The binder covered a largely helical surface of the GST C-terminal domain-containing protein from Polyphaga, where a band of charged and polar side chains ran between two nonpolar patches. Every structure and binding effect described here was predicted by computation rather than measured in a laboratory.

The target sequence was: MTINVIKCLSQIASYLKVNPGKITLESSTAPTRSFNSTVITGFTSIIFQFLKESNCDITGLTGAEIRQWLEYCAVYILNADSAQSVEQILKELNDLLSSKTYLVAFQPSIADVTLFYCLHNIMANLSYLDKEKYLNVSRWFDNMQQDVSVRQKNKAVDFSTNYLTCVAPARH

The starting design, an 81-residue minibinder, was: SPALEFRRYIFKKAPKLMNRVRRIVDKNESISEENKALIDEAARLYFEIFEMFDNGASEEEVLEVYKKFYETYLEIKRRLG

Predicted complex (target, then binder):
Amino acid sequence: MTINVIKCLSQIASYLKVNPGKITLESSTAPTRSFNSTVITGFTSIIFQFLKESNCDITGLTGAEIRQWLEYCAVYILNADSAQSVEQILKELNDLLSSKTYLVAFQPSIADVTLFYCLHNIMANLSYLDKEKYLNVSRWFDNMQQDVSVRQKNKAVDFSTNYLTCVAPARH
Amino acid sequence: SPALEFRRYIFKKAPKLMNRVRRIVDKNESISEENKALIDEAARLYFEIFEMFDNGASEEEVLEVYKKFYETYLEIKRRLG
């Protein structure tokens, strides 16, 4: 299952209300953005350029923590090409999100938005059982998609748990 | 590829140091402007490492910046840890 890097970057630019410029991706290379005589290469570097252009530049320790998540996308999520890779990513995220509402600090950031777009196709294709298995990822993803500016033109992914397998709390 | 494997190796190491910096910052109720500048320098070096990967820098070039990053971390730990 291949993640469309150009689509992800275009959605991030749209979320930040910046011009995506011309984004190209040659086989086996990092994406490249051309805009206003500026050329930037790299998934993460392009996103930080979008932040700069949207007057939302993030630096310092918090910026490094956000970049850490964007590098997680670049290194692992964008390269996931097997069911085993996808399962490992979802397991790791599920464990981490068990104690967190958002990926960095206590409010949504570009890290959450980026991972939402990178994971959209994966989450849309999960079975009911797998959505329940990765409950913390499902809850985080469903929370993110409630914001129309985040979800945009993406179809909302259905996270109705199979209520027929969840009985009312025991009464004894 | 060797380049991707080296990037993955650095991505296993560098975030651990930044996570330790976060924990040091969180346990300190106040931090001087001089020490805030040192923390900002560690973050800047962290950004530089991954920008270098995006721009195709050699392993040697990346390791040189990583050493500066590590030394900056050690000084933060010495002053505030």

Helix 1 of the binder stretched from target V75 and Y76, past Q68, to L61. Helix 2 lay alongside it, facing target A64 and R67. Each step was compared with the parent sequence, meaning the best design up to that point.

## Step 1: R22W

According to the structural model, R22W in helix 1 greatly decreased binding. Binder R22 had rested against target L61 and E65, forming a salt bridge with E65 and a hydrogen bond with T62. Tryptophan touched target L61, A64 and E65 but made neither polar interaction, and binder F11, V21 and A43 lost contact with target Q68, L61 and G60, respectively. A bulky, neutral ring was probably a poor substitute for a flexible cation beside the glutamate. The edit was discarded.

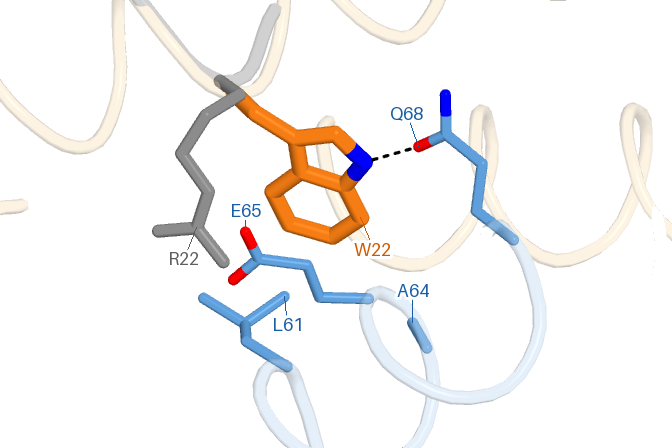
R22W near target L61, A64, E65 and Q68, with the old binder laid onto the new pose, the old side chain gray, the new one orange and target residues blue. These views use one predicted model apiece and draw its polar contacts as dashes; the text goes by what most predictions agree on, which may be fewer bonds.

## Step 2: E51K and D54E

With E51K and D54E in helix 2, the binder was predicted to be looser than the parent sequence. Binder E51 had formed a salt bridge with target R67, which lysine only grazed. E54 preserved the aspartate's bridge to R67 and hydrogen bond to S45, while adding hydrogen bonds to the target backbone at F43, T44 and S45. Reversing a charge beside the arginine may have outweighed these additions, although the edits were not separated. Neither was kept.

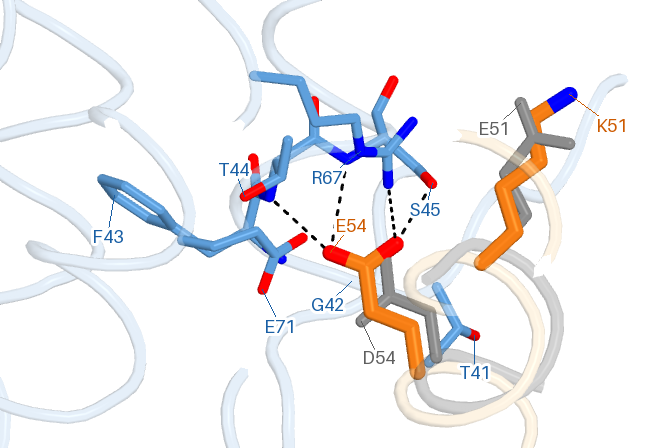
D54E and E51K with target T41 through S45, R67 and E71.

## Step 3: Y46F

For Y46F in helix 2, the computed verdict was an improved binder. Tyrosine had lain against target A64, whereas phenylalanine also reached R67 and Q68. Farther away, binder L4 gained contact with target N79. Removing the hydroxyl may have let the ring settle against the hydrocarbon portions of R67 and Q68, at least in this sequence context. Y46F entered the parent sequence.

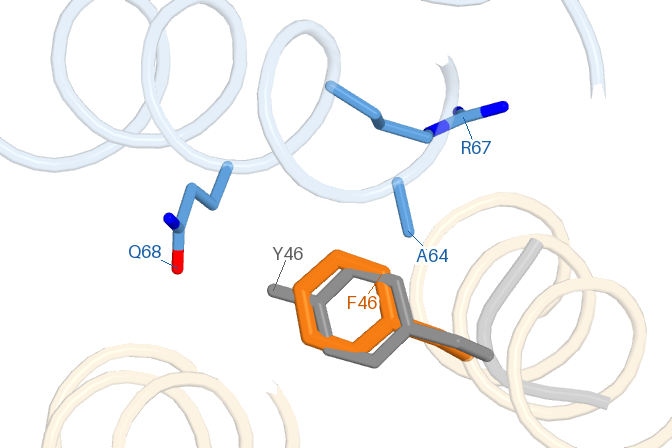
Y46F beside target A64, R67 and Q68.

## Step 4: D54Y

D54Y in helix 2 was expected to lower affinity. Tyrosine met target A30, G42 and E71, replacing an acid-to-acid approach with a hydrogen bond to E71, but it gave up the aspartate's salt bridge to R67 and hydrogen bond to S45. Although binder E51 picked up a bond to S45, helix 1 lost contacts at L4, R8 and F11. Pairing with the target arginine seemed worth more than relief from the glutamate, and D54 stayed.

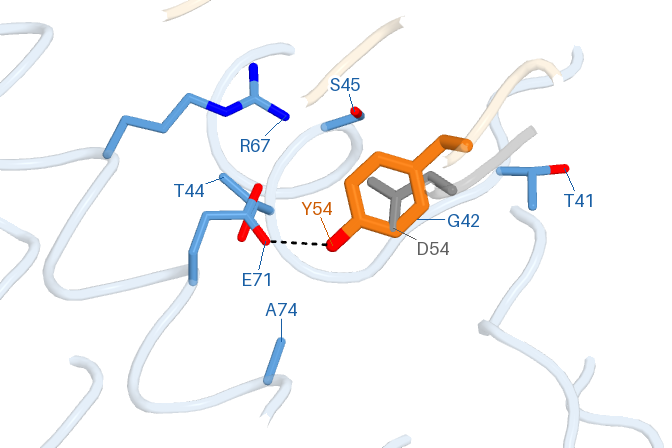
D54Y among target G42, S45, R67 and E71.

## Step 5: R7N and F11V

In the model, R7N and F11V in helix 1 together decreased binding. Asparagine lost the arginine's salt bridge to target E71 and most of its contact with V75. Valine still met target E71, V75 and Y76, but fell short of Q68 and Y72, which the phenyl ring had covered. Binder L4 and R8 also lost interactions. Poorer coverage of this partly aromatic patch was a plausible cause, though either edit could have contributed. Both were dropped.

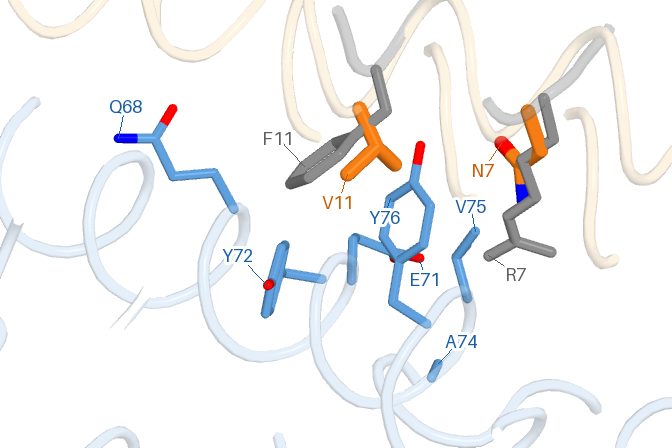
F11V and R7N facing target Q68, E71, Y72, V75 and Y76.

## Step 6: K12V and E51Q

The variant carrying K12V in helix 1 and E51Q in helix 2 was modelled as looser than the parent sequence. Binder K12 had only brushed target Y76, and valine found no lasting partner. Glutamine resembled E51 in shape but lacked the charge for its salt bridge with target R67. That loss was the likelier explanation, although contacts made by binder L4, R7 and R8 also slipped, and an effect of K12V could not be excluded. The parent sequence stood.

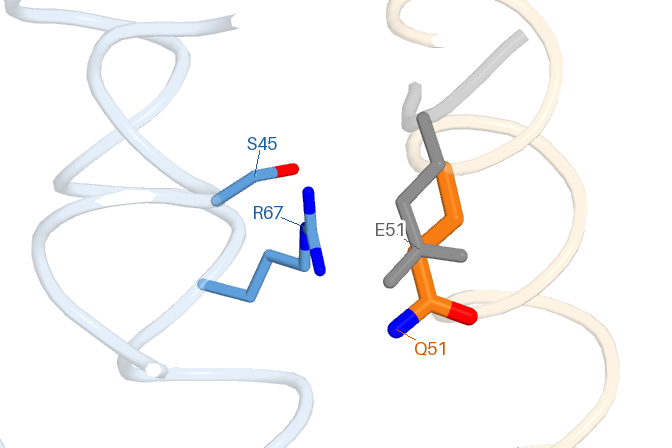
E51Q near target S45 and R67.

## Step 7: L4F

L4F, near the start of helix 1, yielded an equivalent binder by prediction. Leucine had touched target N79, while phenylalanine lay against V75, from which binder R7 and R8 disengaged. The ring appeared to redistribute contact around the valine without a net benefit, and it was not retained.

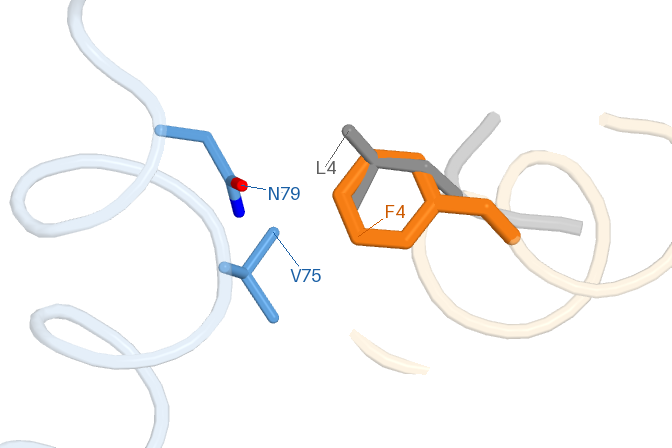
L4F with target V75 and N79.

## Step 8: V21I and R22H

V21I and R22H in helix 1 were expected to reduce affinity. Both original residues had rested on target L61, which their replacements scarcely reached. Histidine also lost the salt bridge to target E65 and the hydrogen bond to T62, and binder N19 lost its bond to target Q68. As with tryptophan, the result suggested a need for arginine's reach and charge, though V21I may have shared the cost. Neither edit went forward.

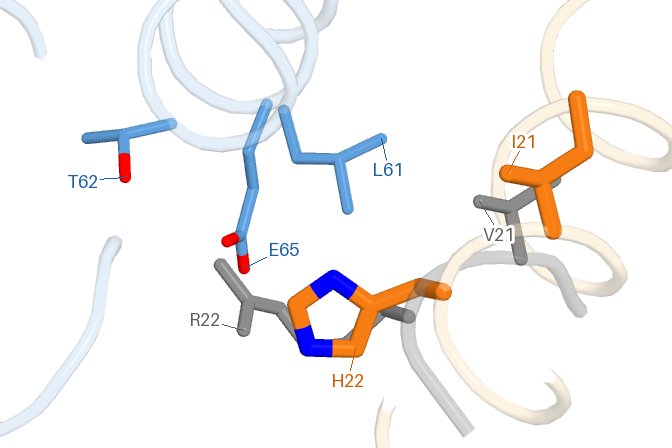
R22H and V21I beside target L61, T62 and E65.

## Step 9: P15S and M18L

According to the structural model, P15S and M18L in helix 1 increased binding. Serine preserved proline's contact with target Q68 and added a hydrogen bond to it. Where methionine had only skimmed target L61 and A64, leucine fitted against both, as well as E65 and Q68. Binder D54 also gained a bond to the backbone of target S45. Replacing proline may have steadied the helix while leucine filled space at the interface, but their shares were unresolved. Both joined Y46F in the parent sequence.

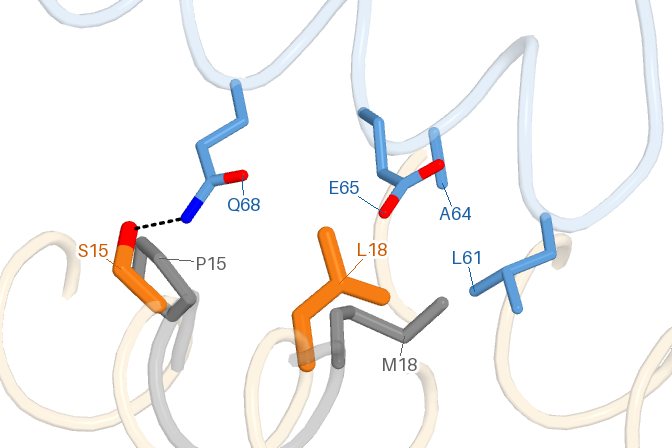
M18L and P15S against target L61, A64, E65 and Q68.

## Step 10: V21H

With V21H in helix 1, predicted binding was on par with the parent sequence. Histidine largely gave up valine's contact with target L61, while binder F46 regained a contact with target R67 that had lapsed in the previous step. Binder L18 and V25 perhaps covered L61 well enough on their own. V21 remained.

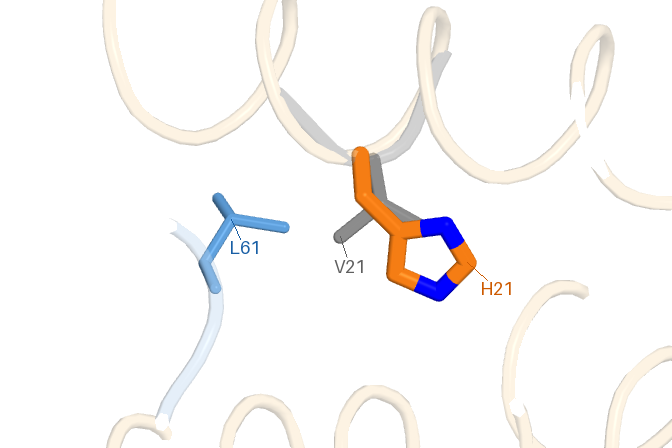
V21H near target L61.

## Step 11: R8I and F46Y

For R8I in helix 1 with F46Y in helix 2, the computed verdict was an equivalent binder. Isoleucine maintained contact with target V75 and Y76 but lost arginine's hydrogen bond to the V75 backbone. Tyrosine touched target A64 and Q68, just as phenylalanine had. The earlier advantage of phenylalanine may therefore have depended on its neighbours, or R8I may have masked the difference. Neither edit was adopted.

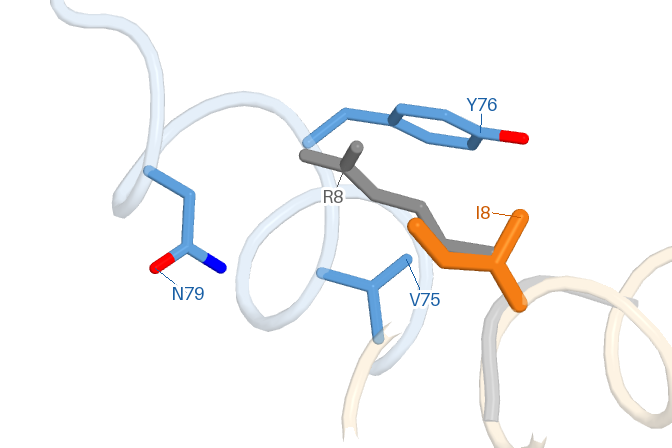
R8I beside target V75, Y76 and N79.

## Step 12: F11Y and F47Q

F11Y in helix 1 and F47Q in helix 2 were expected to leave affinity intact. Tyrosine preserved the contacts of binder F11 and added a hydrogen bond to the backbone of target Q68. Glutamine lost the contact of binder F47 with target G63, but still met F48, A64 and R67 and hydrogen-bonded to the arginine. Polar gains may have balanced the smaller nonpolar surface. The parent sequence was unchanged.

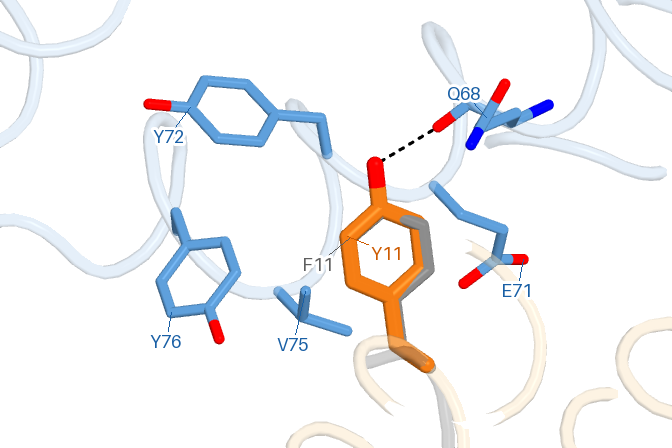
F11Y among target Q68, E71, Y72, V75 and Y76.

## Step 13: L4F in a different background

Applied to the updated parent sequence, L4F left modelled binding essentially unaffected. This time leucine and phenylalanine both touched target V75 and N79. The larger side chain found no additional partner at this end of helix 1, and L4 stayed.

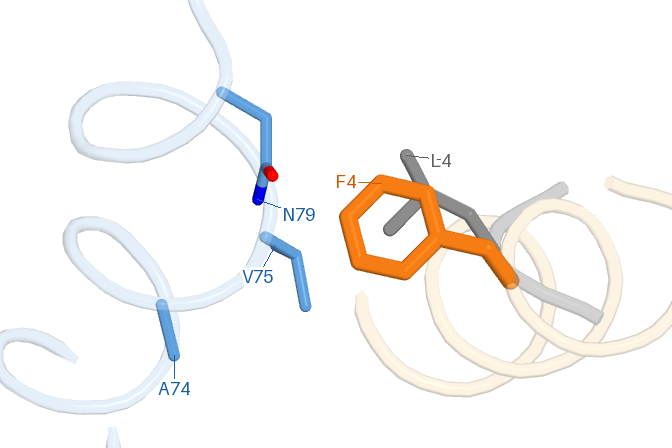
L4F with target A74, V75 and N79.

## Step 14: R7K and S15T

The variant with R7K and S15T in helix 1 was predicted to bind about as tightly as the parent sequence. Lysine reproduced arginine's salt bridge to target E71 and its contact with V75. Threonine stayed against target Q68 without serine's hydrogen bond, and binder L18 and N19 also lost their interactions with that glutamine. Hydrogen bonding to Q68 thus seemed dispensable. The edits were not carried forward.

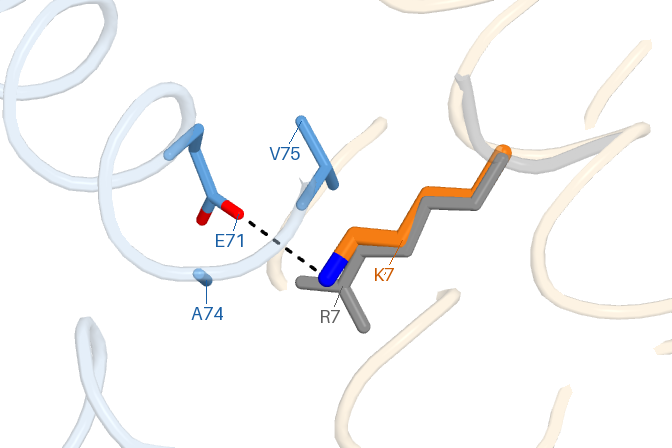
R7K facing target E71, A74 and V75.

## Step 15: S1N and A37K

S1N at the binder's amino terminus and A37K in helix 2 gave a design computed to be equivalent. Neither position engaged the target consistently before or after the change, which presumably explained the result. Both edits were set aside.

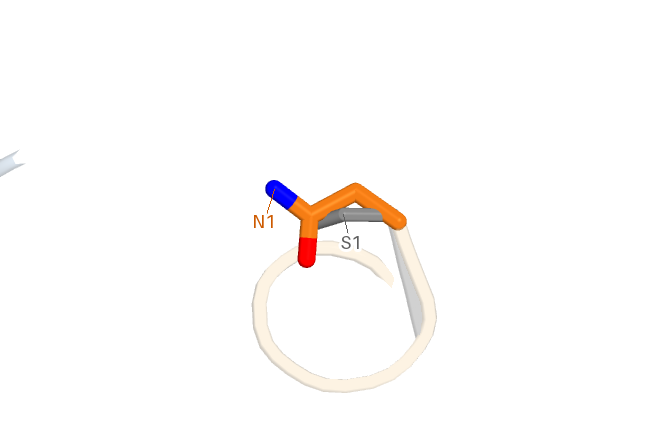
S1N, with no target residue close enough to be drawn.

## Step 16: R7G and N19T

R7G and N19T in helix 1 were expected to preserve affinity. Glycine removed the salt bridge to target E71 and most contact with V75, while threonine lost asparagine's hydrogen bond to target Q68. Binder F46 gained contact with target R67, but the contacts did not readily explain why the losses cost so little. This tolerance pointed indirectly to F11V as the more damaging edit in step 5. The parent sequence was retained.

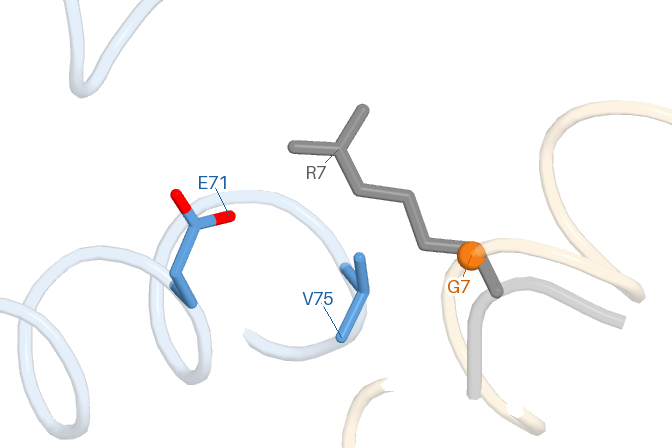
R7G near target E71 and V75.

## Step 17: R8I and N19T

In the structural model, R8I and N19T in helix 1 left binding about the same. Isoleucine again lay against target V75 and Y76 without arginine's bond to the backbone, and threonine no longer bonded to target Q68. Such hydrogen bonds may have added little because water could satisfy the same groups. Neither edit was kept.

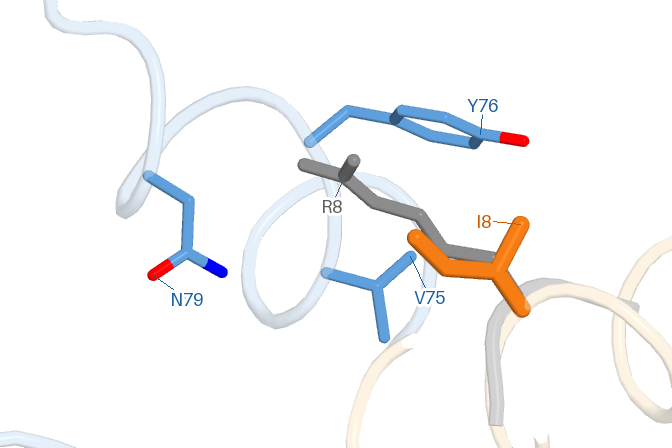
R8I with target V75, Y76 and N79.

The best design overall was the parent sequence established in step 9, carrying P15S, M18L and Y46F. It was predicted to bind far better than the starting design, and its interface was modelled with confidence.

Its sequence was: SPALEFRRYIFKKASKLLNRVRRIVDKNESISEENKALIDEAARLFFEIFEMFDNGASEEEVLEVYKKFYETYLEIKRRLG

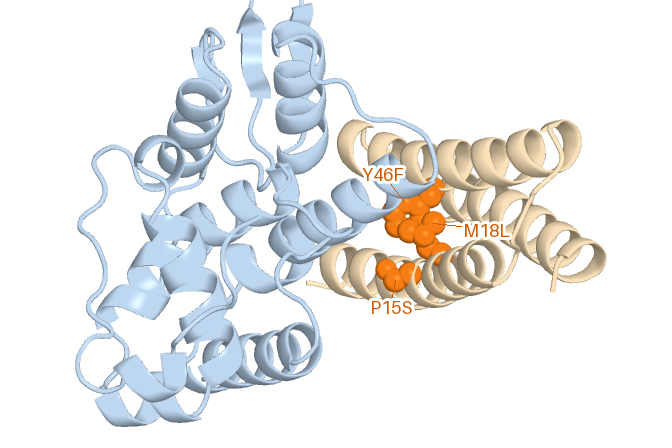
The whole final complex, with the target pale blue, the binder pale orange and the side chains that differ from the start as orange spheres.

Taken together, the predictions favored a binder that laid nonpolar side chains along the target helix and matched the charges beside them. On helix 1, this meant an aromatic ring at position 11 spanning target Q68 to Y76, and leucine at 18 against target L61 and A64, accompanied by serine or threonine in place of proline at 15. On helix 2, phenylalanine at 46 suited target A64 and Q68, although tyrosine was tolerated in one later combination. The favored charges were arginine at binder position 22, opposite target E65, and acids at 51 and 54 around target R67.

The predictions argued most strongly against a bulky ring in place of binder R22. Variants that removed either acid or shrank F11 to valine also fared worse, though the evidence for positions 11 and 51 came from paired edits. Binder positions 4, 7, 8, 19, 21 and 47 each accepted a substitution, alone or in a pair, with little change in predicted binding.